# Designing a minibinder against a Lacticaseibacillus deaminase

The target is the reactive intermediate/imine deaminase from Lacticaseibacillus.

Target sequence: MIKRLTSTNAPAPIGSYSAATQIGSVLFTSGQLPFIPESKDIPDGIIAQTKQVMANLNHILVDNGTSFDHVAKTTVYINDLKLLPTFDQVYRSYFHDGFPARTAVLVSELPAQTLLEVDMVAEVPED

Starting binder: QMSEKEREMRRLLREAKERGVDVSEYEEFFDNAMEDARRRAAEAAEDDDEELEERIRQYMELFLEALLEEFLNYLERQ

Every structure and binding change here is a computer prediction rather than an experimental observation.

## The target's helical face and neighbouring loop

True or false: with glycine in place of Phe29 and phenylalanine in place of Tyr59, the binder no longer binds as well as the starting design.

Prediction: True, it binds far less well. Phe29, on binder helix 2, lies against target Ile47, Thr86, Gln89 and Val90. Tyr59, on helix 3, hydrogen-bonds to target Asp88 and Gln89. The mutant cannot be reliably placed, and either the missing bulk or the missing hydroxyl could be responsible.

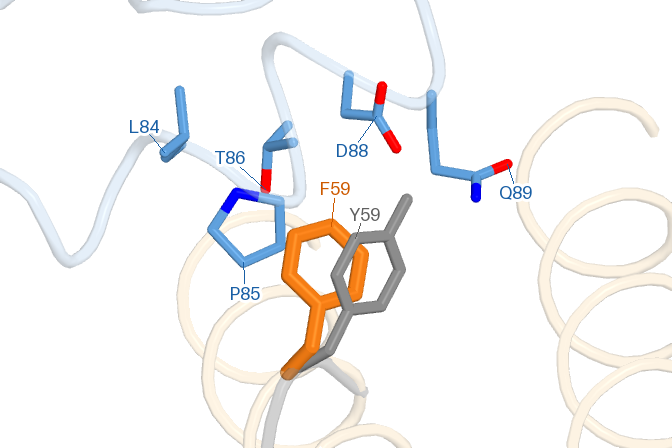
Phenylalanine (orange) in place of Tyr59 (gray), overlaid on the earlier pose near target Pro85, Asp88 and Gln89 (blue). Throughout, dashed lines are the polar contacts of just the one model drawn; the text follows the consensus of the predictions, so the two can differ.

Does tyrosine in place of Asp36, with tryptophan in place of Glu70, compromise binding?

Prediction: Yes, severely. Asp36, on helix 2, forms a salt bridge with target Arg92 and a hydrogen bond to Gln89. Glu70, on helix 3, hydrogen-bonds to the backbone of target Ile46 and Ile47, beside the loop residue Gly45. Both carboxylates give way to bulky rings, and no dependable pose emerges.

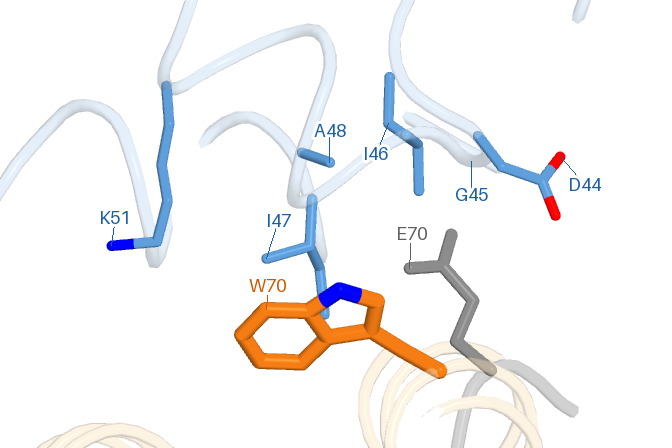
Tryptophan in place of Glu70, near target Gly45, Ile46 and Ile47.

Does valine in place of Tyr59, with histidine in place of Phe63, strengthen binding?

Prediction: No, binding gets weaker. The original helix 3 rings both cover target Pro85, and Phe63 also touches Thr86 and Gln89. Smaller replacements may leave this surface poorly covered, though the mutant's placement is too uncertain to tell.

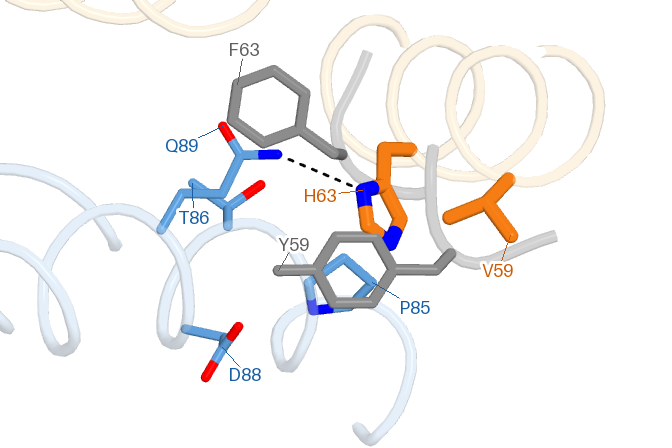
Valine in place of Tyr59 and histidine in place of Phe63, near target Pro85, Thr86, Asp88 and Gln89.

## Around target Leu83, Thr86 and Ile47

Assume valine is introduced in place of Ala66. Is binding expected to drop?

Prediction: No, it rises. From helix 3, alanine reaches only target Thr86, whereas valine also meets Lys82 and Leu83, probably filling spare room. Binder Glu65 gains a salt bridge with target Lys82, while binder Asp36 loses its hydrogen bond to Gln89. This mutant becomes the running best.

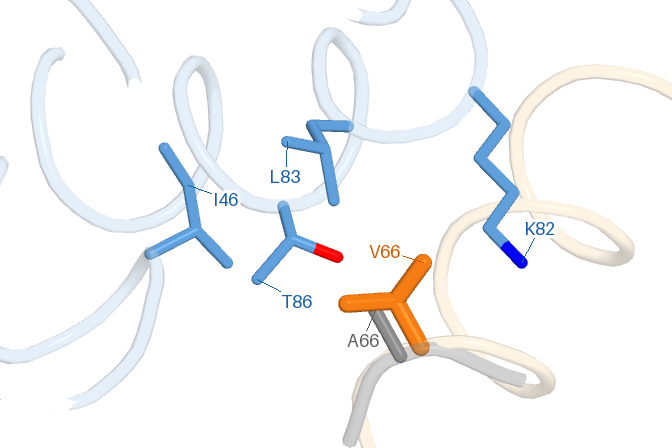
Valine in place of Ala66, near target Lys82, Leu83 and Thr86.

What does phenylalanine in place of Tyr26, with alanine in place of Val66, do to the strength of the complex?

Prediction: It weakens it greatly. Alanine undoes the previous gain, and Tyr26, on helix 2 and just grazing target Ile47, loses its hydroxyl. The starting design docks convincingly with Ala66 and this mutant does not, so the edit at 26 may contribute, although its faint contact does not explain how.

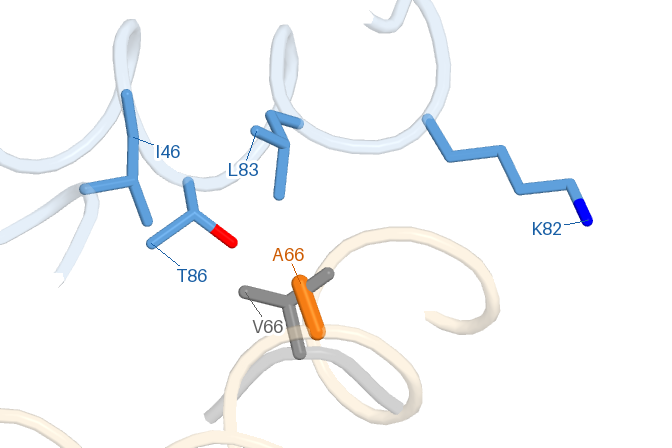
Alanine in place of Val66, near target Lys82, Leu83 and Thr86.

True or false: with histidine in place of Tyr59 and leucine in place of Glu70, the binder falls short of the running best.

Prediction: True, by a wide margin. Histidine is shorter than tyrosine and may not reach target Asp88 and Gln89, while leucine's side chain cannot hydrogen-bond to the Ile46 and Ile47 backbone. The pose is unresolved, and the two effects cannot be separated.

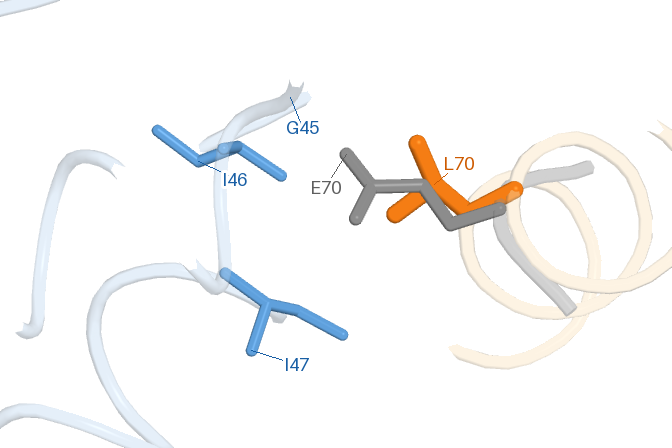
Leucine in place of Glu70, near target Gly45, Ile46 and Ile47.

## Along the target helix from Pro85 to Arg92

Does glutamate in place of Phe63 compromise binding relative to the running best?

Prediction: Yes, badly. The ring spans target Pro85, Thr86 and Gln89, but glutamate keeps only Pro85. Binder Tyr59 loses its hydrogen bond to Gln89 and binder Glu70 its packing against Ile47, although Asp36 regains its bond to Gln89. A charge seems ill suited to this central packing site.

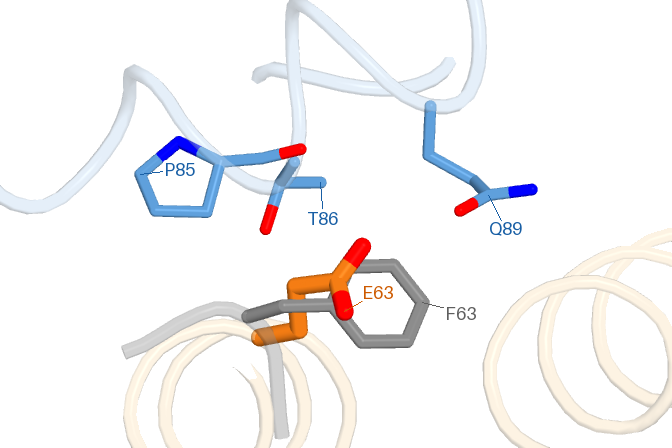
Glutamate in place of Phe63, near target Pro85, Thr86 and Gln89.

Does glutamate in place of Asp36 strengthen binding?

Prediction: No, binding stays about the same. The longer side chain keeps the salt bridge with target Arg92, rests against that residue and hydrogen-bonds to Gln89. The extra contacts bring no clear benefit, suggesting that either acid serves. Asp36 stays.

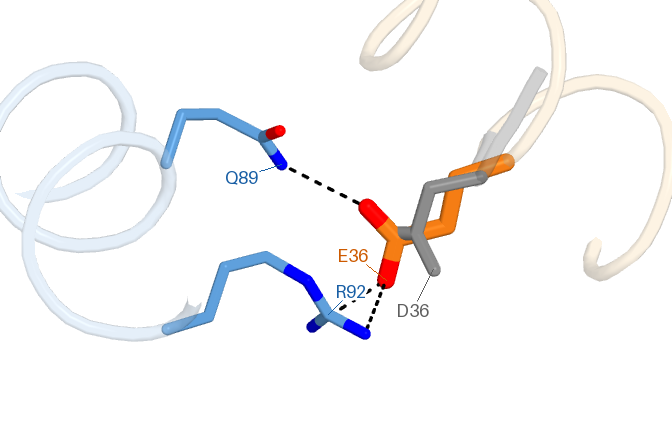
Glutamate in place of Asp36, near target Gln89 and Arg92.

Suppose leucine goes in place of Phe29 and valine in place of Phe63. Is binding expected to drop?

Prediction: No, it rises. Leu29 still meets target Ile47, Gln89 and Val90, and Val63 still meets Pro85 and Gln89. Both lose touch with Thr86, while binder Asp36 recovers its hydrogen bond to Gln89. Smaller nonpolar groups may let the helices settle more comfortably, but neither edit can be credited alone. Both enter the running best.

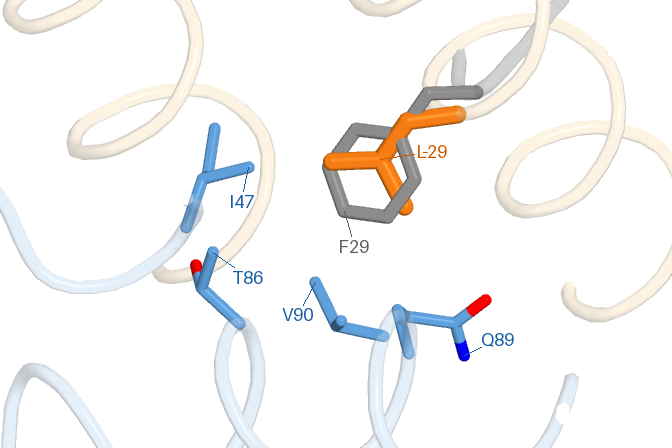
Leucine in place of Phe29, near target Ile47, Thr86, Gln89 and Val90.

What happens to the complex with phenylalanine in place of Arg39, phenylalanine in place of Val63 and valine in place of Arg77?

Prediction: It strengthens. The restored Phe63 reaches target Thr86 again. Replacing Arg39, on helix 2, removes a positive charge near target Arg92, while replacing Arg77, on helix 3, sacrifices a salt bridge with target Asp44. Neither Phe39 nor Val77 makes lasting contact, so fuller packing or reduced repulsion could explain the gain. All three edits are carried forward.

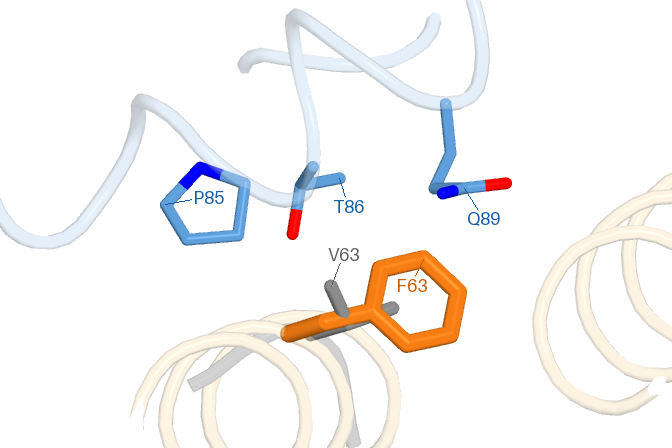
Phenylalanine in place of Val63, near target Pro85, Thr86 and Gln89.

True or false: with lysine in place of Asp36, the binder no longer matches the running best.

Prediction: True, it binds less well. The salt bridge with target Arg92 and the hydrogen bond to Gln89 vanish, and positive charge now faces positive charge. Together with the glutamate result, this suggests that charge matters more than length here.

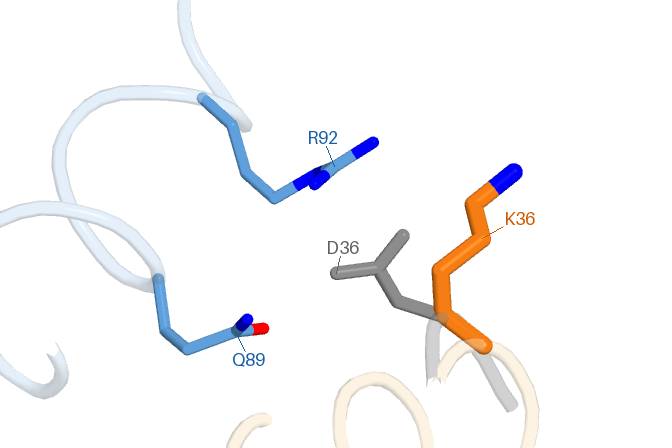
Lysine in place of Asp36, near target Gln89 and Arg92.

## Binder helix 3 and its neighbours on helix 2

Does leucine in place of Val66, with serine in place of Leu67 and valine in place of Glu70, compromise binding?

Prediction: Yes, heavily. The model cannot settle on a pose. Leucine might crowd target Leu83 and Thr86, serine removes a nonpolar side chain that brushes Ile47 and Thr86, and valine lacks the carboxylate that bonds to the target backbone. Any of these could contribute.

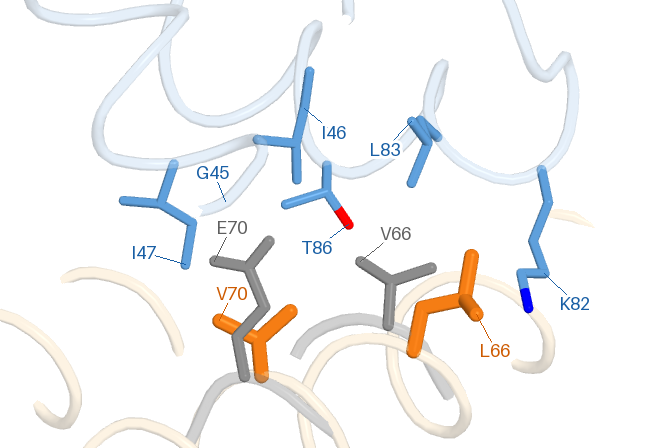
Leucine in place of Val66 and valine in place of Glu70, overlaid on the earlier pose near target Ile46, Ile47, Leu83 and Thr86.

Does glutamine in place of Glu65 strengthen binding?

Prediction: No, it stays roughly level. This helix 3 position loses its salt bridge with target Lys82, and binder Val66 also slips away from that lysine. The bridge appears dispensable, perhaps because binder Glu69 also pairs with Lys82 in the running best. Glu65 is retained.

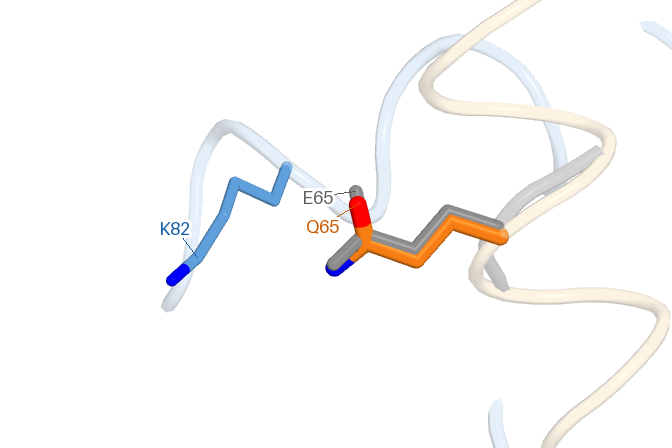
Glutamine in place of Glu65, near target Lys82.

Assume phenylalanine in place of Leu29 and alanine in place of Val66. Is binding expected to drop?

Prediction: Yes, sharply. Phe29 adds contact with target Thr86, but Ala66 only skims Leu83 and Thr86. Binder Tyr26 leaves target Ile47, and the bridge from binder Glu65 to Lys82 breaks. Poorer filling at 66 would fit valine's earlier gain, though the larger ring at 29 may share the blame.

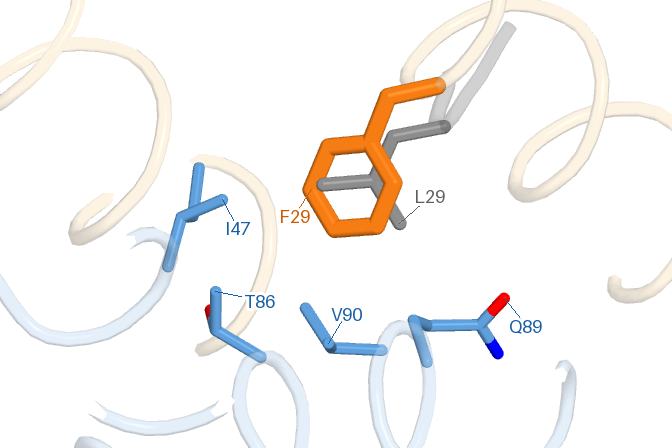
Phenylalanine in place of Leu29, near target Ile47, Thr86, Gln89 and Val90.

What does isoleucine in place of Tyr59 do to the strength of the complex?

Prediction: It weakens it. Isoleucine still touches target Pro85 but makes no hydrogen bonds to Asp88 or Gln89, and binder Asp36 loses its own bond to Gln89. This lone edit suggests that nonpolar packing cannot replace tyrosine's reach and hydroxyl.

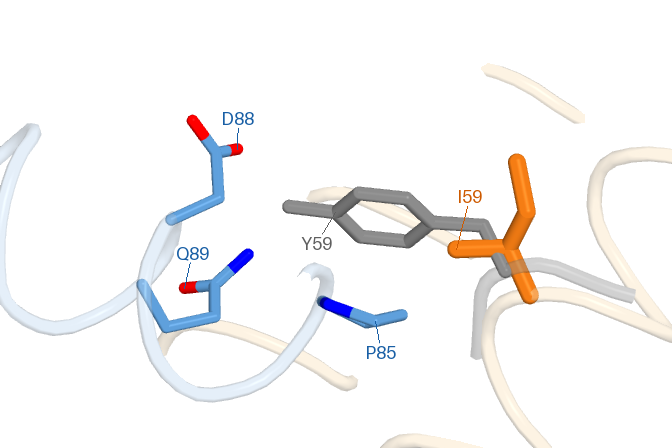
Isoleucine in place of Tyr59, near target Pro85, Asp88 and Gln89.

True or false: with tryptophan in place of Glu70 as the only edit, the binder falls behind the running best.

Prediction: True, far behind, with no trustworthy pose. Glutamate nestles against target Gly45, Ile46 and Ile47, where backbone NH groups at the start of a helix suit a carboxylate. Tryptophan cannot accept those hydrogen bonds. Their loss would also fit the mutants carrying leucine or valine here, though those contain other edits.

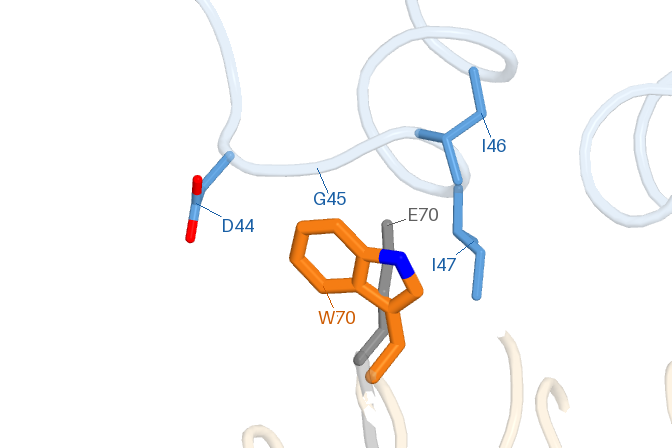
Tryptophan in place of Glu70, near target Asp44, Gly45, Ile46 and Ile47.

## What this target wants from a binder

The best design overall carries Leu29, Phe39, Val66 and Val77, with Phe63 restored, and is predicted to bind far better than the start.

Final binder: QMSEKEREMRRLLREAKERGVDVSEYEELFDNAMEDARFRAAEAAEDDDEELEERIRQYMELFLEVLLEEFLNYLEVQ

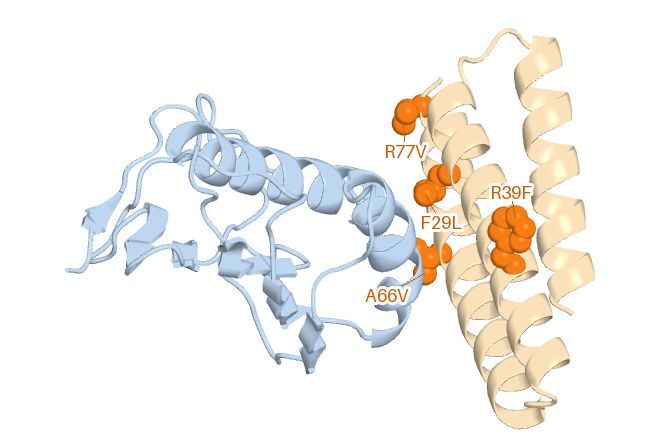
The final complex, with the target pale blue, the binder pale orange and side chains that differ from the start as orange spheres.

The predictions favor a nonpolar centre. Binder Val66 fits against target Leu83 and Thr86 better than alanine does, Phe63 covers Pro85, Thr86 and Gln89, and Leu29 meets Ile47 and Val90. Valine at 63 also appears workable, and the case for leucine at 29 rests on combined edits.

Around that centre, they favor specific polar partners: binder Glu70 for the target's Ile46 and Ile47 backbone, Tyr59 for Asp88 and Gln89, and either acid at 36 for Arg92. The salt bridge from binder Glu65 seems optional.

They argue against a negative charge at binder position 63, a positive charge facing target Arg92, shrinking Val66, and trading Tyr59 or Glu70 for side chains that cannot make the same hydrogen bonds.